Side-chain edits in an antibody Fv against an Armatimonas BON domain-containing protein

The target was a BON domain-containing protein from Armatimonas: MEANKHLAQKSLAAKSIEEKLKNNRTLRDVRREMGKFCLDCTKITLSIRRGTLTIFGKFAPLSGNESIFSDELKALTRALQGMAEVDKVIFQ

The starting Fv, numbered sequentially along each chain (H: heavy, L: light, target residues unprefixed), was: VH: QVQLVQSGAEVKKPGASVKVSCKASGYIFDLSLINWMRQAPGQGLEWMGWIFPLLGDTTYADKFQGRVTFTLDTSISTAYMELSRLRSDDTAVYYCAREETGPNVIPLFDIWGQGTLVTVSS VL: DVVMTQSPLSLPVTLGQPASISCRSSQSLLDDEGINNLHWYLQKPGQSPQLLIYEVSNRFSGVPDRFSGSGSGTDFTLKISRVEAEDVGVYYCMQTFEEPPTFGQGTKLEIK

Modelled complex:
């Protein structure tokens, strides 16, 4: 009786850990993708949950790249939406 | 102050189309999804889909696929919903709403437009 | 689609008395992070819906503490400890566990 209860609790905990590891990999991949664009991302905090990527804070243009800022932000957002574990992008 | 202001009530005949506007103010229009819902008289709320103003990407609920189109005029921070081939059971109040997330990153509709009554009668 | 079922659909209440509204979902709304994706809205007469409670039990900004929510999985409850005149309207539960987000049929609260 108790063994079945502990096994069920262990299974739920294992699924939660697996989801957190997947989310950590996804956020690392998001940070890597952000590095391909001419954007200052130092003020950005990220969270992901059930395929929804939430971006907190403000992107800034890199020095000397102010004129392409809007285009770079759009291109990044499109690239993030194309990632396997990202279904939706929300800015906060 | 954050608000969404919709266009006025419309009366249409079956087979026509209607285009409802939703003008945003008090926040960065491009960065938040706009969802559309409707509410038939005496009925509950029904989700129709969303548009992401930054990219123009849309999702339509299956029931409305092929009849509804979401568009934008970002220069005036305005979203549009157009519903075609109207029939009497499309009579409803149509709402736009801003999608935000709560502290646990769960989607919410925190700001709603005042609603637009569309009446379809023969 | 997740079906949301509210009861009662009509709720006449005497001023100052408690009210309770039930919401049931056709599948569990509890996610892998331990959060129930269930929210409550109030639509006052002639107005658009407004957010009351998010994630079962968290009051949205400006919502009085006489409103409280509880429940988990498939069964959820909204309670009003002492009904006031401004509480009149239609209450909706809504799920955002999966797309499409879906609403209950609504519970019309009236003062009798």
């Amino acid at each position: 009786m108790e063994a079945n209860k502990h096994l069920a609790q262990k299974s739920l905990a294992a699924k939660s850990i697996e989801e957190k590891l997947k989310n950590n990999r996804t956020l690392r991949d998001v940070r890597r993708e952000m590095g391909k664009f001419c954007l200052d991302c130092t003020k950005i905090t990220l969270s992901i949950r059930r395929g929804t990527l939430t971006i907190f804070g403000k992107f800034a243009p890199l020095s000397g790249n102010e004129s392409i800022f809007s285009d770079e932000l759009k291109a990044l957002t499109r690239a993030l939406q194309g990632m396997a574990e990202v279904d939706k992008v929300i800015f906060q | 102050q954050v608000q969404l202001v919709q266009s006025g009530a419309e009366v249409k005949k079956p087979g026509a189309s209607v285009k409802v506007s939703c003008k945003a103010s008090g926040y960065i229009f491009d960065l938040s999804l706009i969802n559309w819902m409707r509410q038939a008289p005496g009925q509950g709320l029904e989700w129709m889909g969303w548009i992401f103003p930054l990219l123009g990407d849309t999702t339509y609920a299956d029931k409305f696929q092929g009849r509804v189109t979401f568009t934008l005029d970002t220069s005036i921070s305005t979203a549009y919903m157009e519903l075609s081939r109207l029939r009497s059971d499309d009579t409803a109040v149509y709402y736009c709403a801003r999608e935000e997330t709560g502290p646990n990153v769960i989607p919410l509709f925190d700001i709603w437009g005042q609603g637009t009554l569309v009446t379809v009668s023969s | 689609d997740v079906v949301m079922t509210q009861s009662p659909l009509s709720l006449p209440v005497t001023l100052g008395q408690p009210a309770s509204i039930s919401c049931r979902s056709s599948q569990s709304l509890l996610d892998d992070e331990g959060i129930n994706n269930l929210h409550w809205y109030l639509q006052k007469p002639g107005q658009s819906p407004q957010l009351l409670i998010y994630e079962v039990s968290n009051r949205f900004s400006g919502v009085p503490d006489r409103f409280s929510g509880s429940g988990s999985g498939t069964d959820f409850t909204l309670k009003i400890s002492r009904v006031e005149a401004e509480d009149v309207g239609v209450y909706y539960c809504m799920q955002t566990f999966e797309e499409p987000p879906t609403f209950g049929q609504g519970t019309k609260l009236e003062i009798k």

All structures and outcomes were computed rather than measured, so every statement about binding is a prediction.

1. The H:T101→V mutant was predicted to be a worse binder than the starting design. In CDR-H3, the threonine had packed on I90 and made both backbone and side-chain hydrogen bonds to Q92. Valine is similar in size but lacks the hydroxyl, which may explain the loss, although the mutant could not be placed reliably on the target.

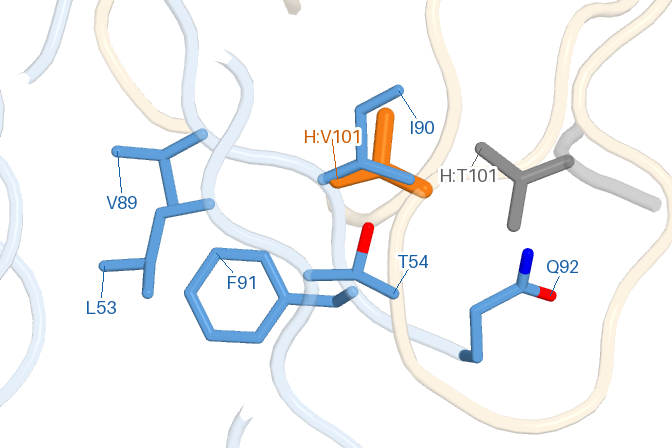
H:T101→V is overlaid on the earlier pose near L53, T54, V89, I90, F91 and Q92, with the old side chain gray, the new one orange and target residues blue. Dashes in these pictures mark polar contacts in a single prediction; the discussion ignores those that don't recur across predictions.

2. The complex carrying L:F97→H was modelled as less tight than the starting one. This CDR-L3 phenylalanine had rested against R50 and formed a backbone hydrogen bond to it. The mutant's binding mode was uncertain, but a smaller, more polar ring plausibly offered the arginine a poorer packing surface.

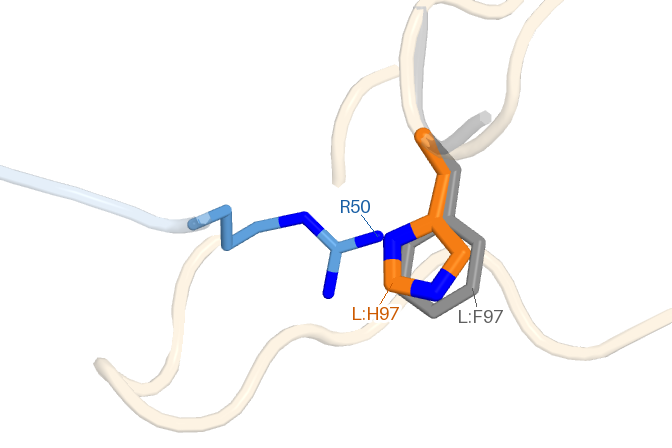
L:F97→H is overlaid on the earlier pose beside R50.

3. With H:L55→Q, the predicted grip on the target loosened greatly. The CDR-H2 leucine had lain against the helical residues K74, T77 and R78. No dependable model of the complex emerged, though a polar amide may have been ill suited to the hydrocarbon portions of those side chains.

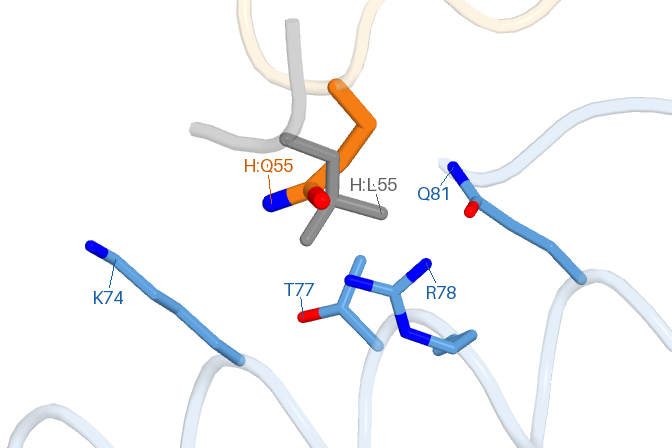
H:L55→Q is shown with K74, T77, R78 and Q81.

4. Introducing L:E33→D lowered predicted binding. The CDR-L1 glutamate had only grazed K20 and R49. Aspartate keeps the charge on a shorter arm and perhaps reached these basic residues less easily, but the mutant's contacts could not be established.

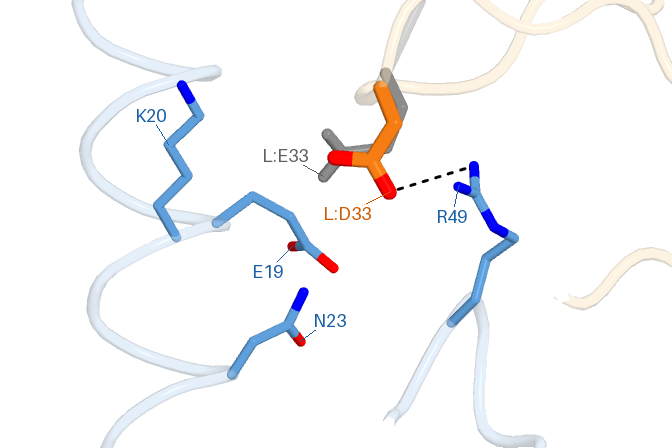
L:E33→D is shown with E19, K20, N23 and R49.

5. The H:L33→W mutant looked, in the models, like a far worse binder than the starting design. The CDR-H1 leucine had packed against K88. The bulky indole may have crowded this site, an inference that lacked a trustworthy structure to support it.

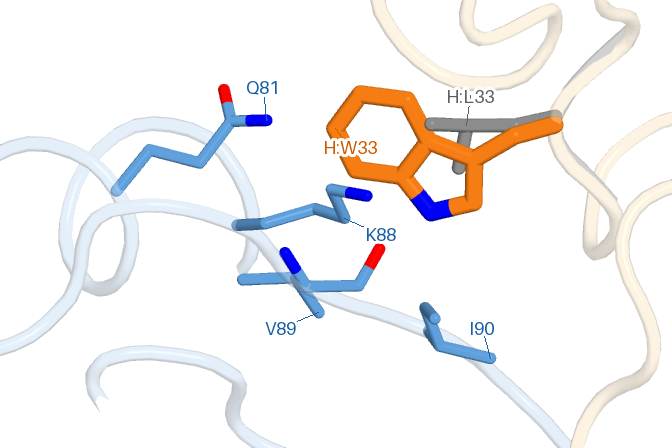
H:L33→W is overlaid on the earlier pose near Q81, K88, V89 and I90.

6. The H:L55→I mutant was predicted to form a looser complex than the starting design, and its placement remained unresolved. Isoleucine is hydrophobic like leucine but branches nearer the backbone. Taken with the glutamine result, this suggested that packing on K74, T77 and R78 depended on shape as well as nonpolar character.

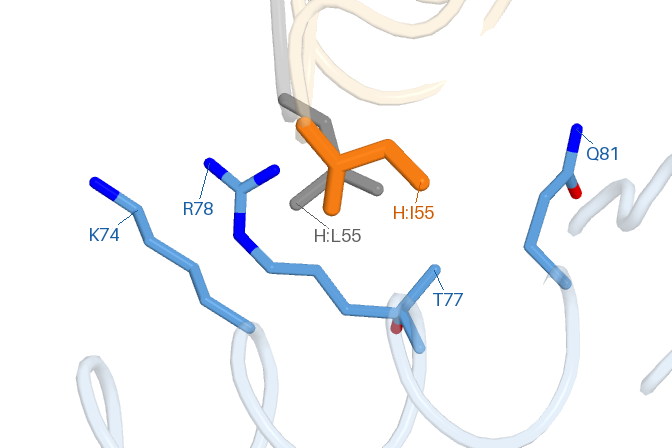
H:L55→I is shown with K74, T77, R78 and Q81.

7. With L:N37→Y, the computed grip tightened, and this mutant became the current lead. The CDR-L1 asparagine had scarcely reached R49, whereas tyrosine packed on both R49 and R50. An aromatic ring offers arginines a broad contact surface, which probably accounted for the gain. Elsewhere, H:V105 acquired a contact with S47.

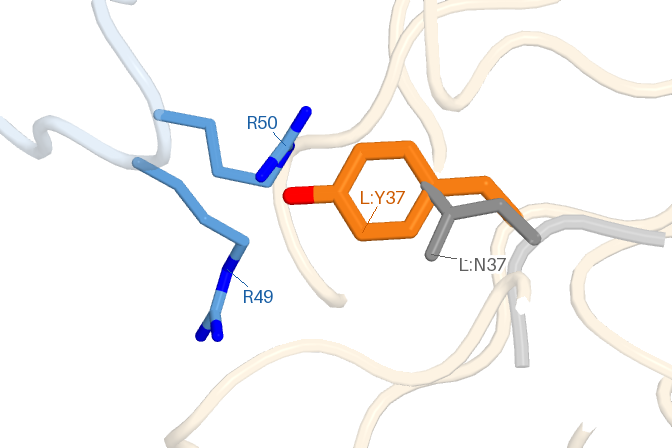
L:N37→Y is shown with R49 and R50.

8. Introducing H:L33→H raised predicted binding, and the edit was carried forward with L:Y37. Histidine packed on K88, as leucine had. Meanwhile H:D57 exchanged its salt bridge with R78 for a hydrogen bond to Q81, and H:L55 lost a backbone hydrogen bond to R78. A compact ring may have fitted where tryptophan had not, but the contacts did not clearly explain its advantage over leucine.

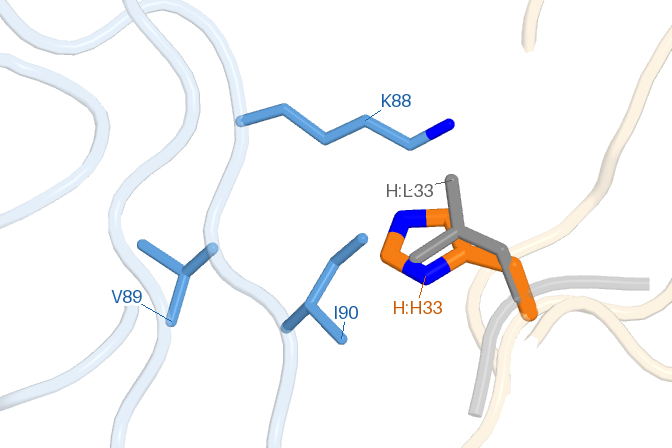
H:L33→H is shown with K88, V89 and I90.

9. The L:E33→R mutant was expected to be a poorer binder than the current lead. In that lead, the glutamate packed on R49 and formed a salt bridge with it. Arginine kept the packing but brought two positive charges together. L:D32 replaced L:D31 as a salt-bridge partner of R49 and no longer lay close to the like-charged E19, while H:V105 lost contact with S47. Charge repulsion was the likeliest cause, and the aspartate result suggested that length also mattered.

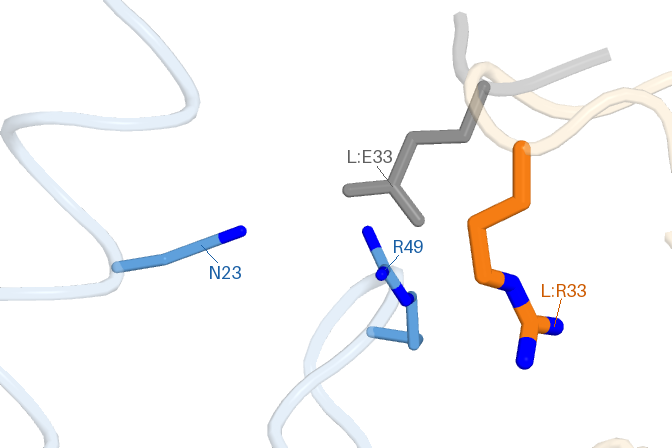
L:E33→R is shown with N23 and R49.

10. The complex carrying H:L31→Y was predicted to be about as tight as that of the current lead, and the edit was not retained. In CDR-H1, tyrosine preserved leucine's packing on F91 and also reached L73. L:D31 gained packing on R50, and L:E33 a hydrogen bond to N23. These extra contacts brought no evident benefit.

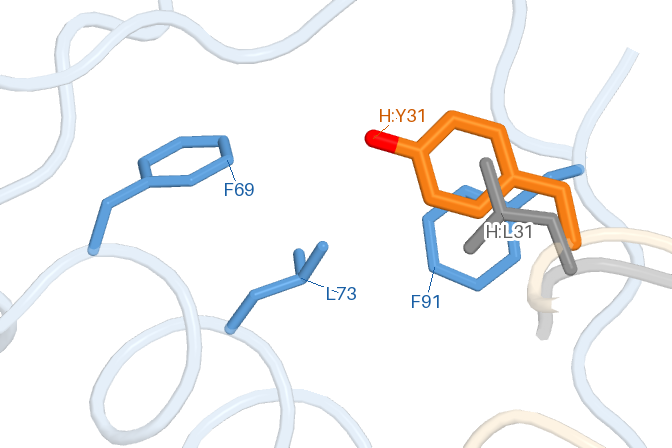
H:L31→Y is shown with F69, L73 and F91.

11. With H:H33→Y, the modelled grip loosened relative to the current lead. Tyrosine kept the K88 contact, added packing on V89 and I90, and hydrogen-bonded to the V89 backbone, while L:D31 gained packing on R50. However, H:W50 lost contact with K88, and H:D57 its hydrogen bond to Q81. Together with the tryptophan result, this suggested that large rings here disturbed their neighbours.

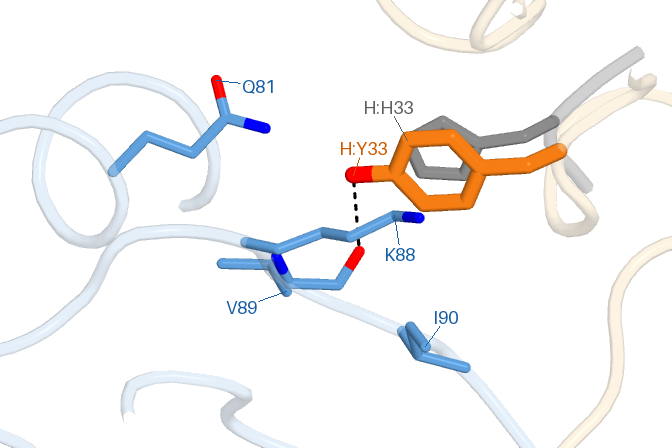
H:H33→Y is shown with Q81, K88, V89 and I90.

12. Introducing H:V105→G strengthened predicted binding, and the mutant became the current lead. The CDR-H3 valine had packed on the strand residues S47, T54 and F56, whereas glycine merely brushed T52, T54 and F56. H:E100 gained packing on Q92. Removing the side chain may have relieved crowding or let the loop settle more favorably.

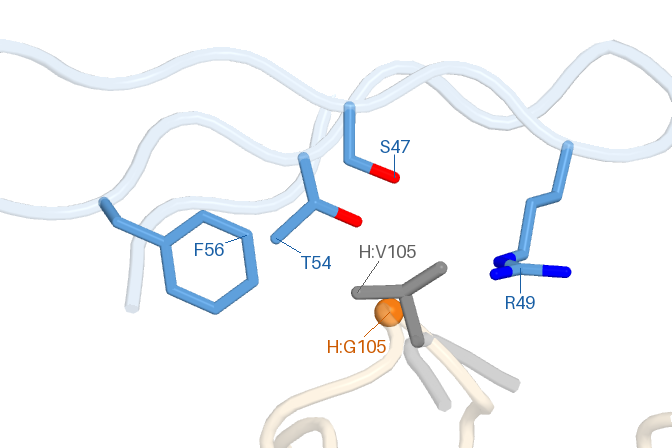
H:V105→G is shown with S47, R49, T54 and F56.

13. The H:L55→T mutant was computed to bind less tightly than the current lead. Threonine still packed on T77 and R78 and added a backbone hydrogen bond to R78, but it lost K74, and H:F52 lost T77. A salt bridge from H:D57 to R78 and a hydrogen bond from H:E100 to Q92 appeared, apparently without compensating for leucine's reach and shape.

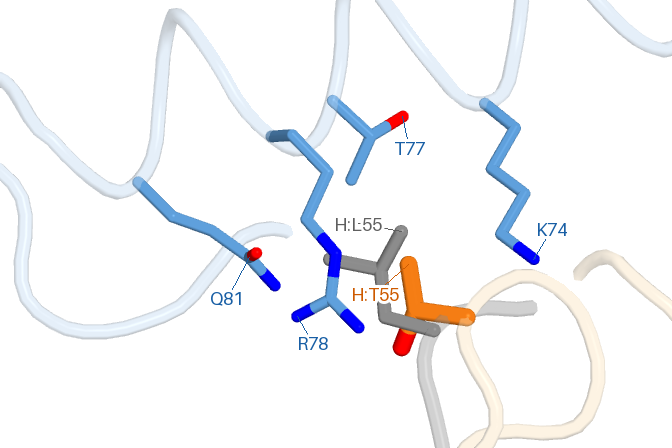
H:L55→T is shown with K74, T77, R78 and Q81.

14. With H:E100→Y, the predicted grip tightened, and the edit joined the current lead. Both residues at this CDR-H3 position packed on Q92, and H:T101 lost its backbone hydrogen bond to that residue. The ring may have covered the glutamine better, although the contacts alone did not account for the improvement.

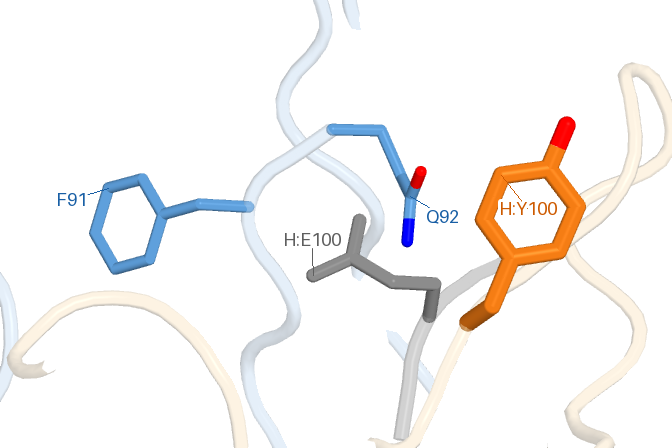
H:E100→Y is shown with F91 and Q92.

15. The H:G105→L mutant was modelled as a weaker binder than the current lead. Where glycine had only skimmed T52 and T54, leucine packed on T54 and F56. H:T101 regained its backbone hydrogen bond to Q92, but L:E33 lost its bond to N23. Since glycine outranked both valine and leucine, clearance or flexibility seemed to matter more here than direct packing.

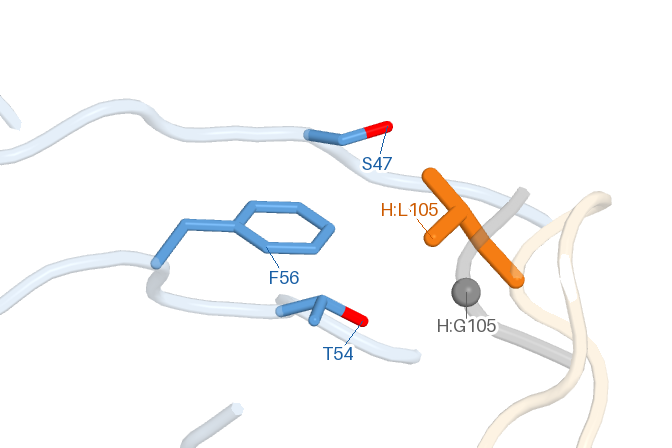
H:G105→L is shown with S47, T54 and F56.

The best design overall was mutant 14, which combined L:N37→Y, H:L33→H, H:V105→G and H:E100→Y. It had a confidently modelled interface and was predicted to bind far better than the start. Its sequence was: VH: QVQLVQSGAEVKKPGASVKVSCKASGYIFDLSHINWMRQAPGQGLEWMGWIFPLLGDTTYADKFQGRVTFTLDTSISTAYMELSRLRSDDTAVYYCAREYTGPNGIPLFDIWGQGTLVTVSS VL: DVVMTQSPLSLPVTLGQPASISCRSSQSLLDDEGINYLHWYLQKPGQSPQLLIYEVSNRFSGVPDRFSGSGSGTDFTLKISRVEAEDVGVYYCMQTFEEPPTFGQGTKLEIK

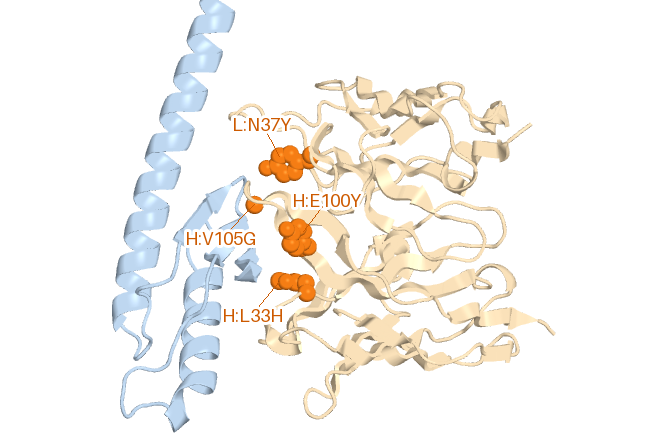
The whole final complex is shown with the target pale blue, the binder pale orange and the side chains that differ from the start as orange spheres.

On the light chain, the predictions favored aromatic and acidic side chains around the target's R49 and R50. L:Y37 and L:F97 supplied packing, L:D31 and L:E33 formed salt bridges with R49, and L:E98 formed one with R50. On the heavy chain, they favored leucine at H:55 against the K74, T77 and R78 helix, alongside the untested hydrophobic contacts of H:F52 and H:L54. Along the strands, they preferred a compact histidine at H:33 against K88, which H:W50 and H:E99 also engaged, tyrosine at H:100 and threonine at H:101 against Q92, and glycine at H:105. Either leucine or tyrosine served at H:31 against F91.

The predictions argued against large rings at H:33, polar or beta-branched replacements at H:55, valine at H:101, aliphatic bulk at H:105, histidine at L:97, and a shortened acid or a positive charge at L:33. Added contacts alone were a poor guide to predicted binding, particularly when neighbouring residues lost theirs.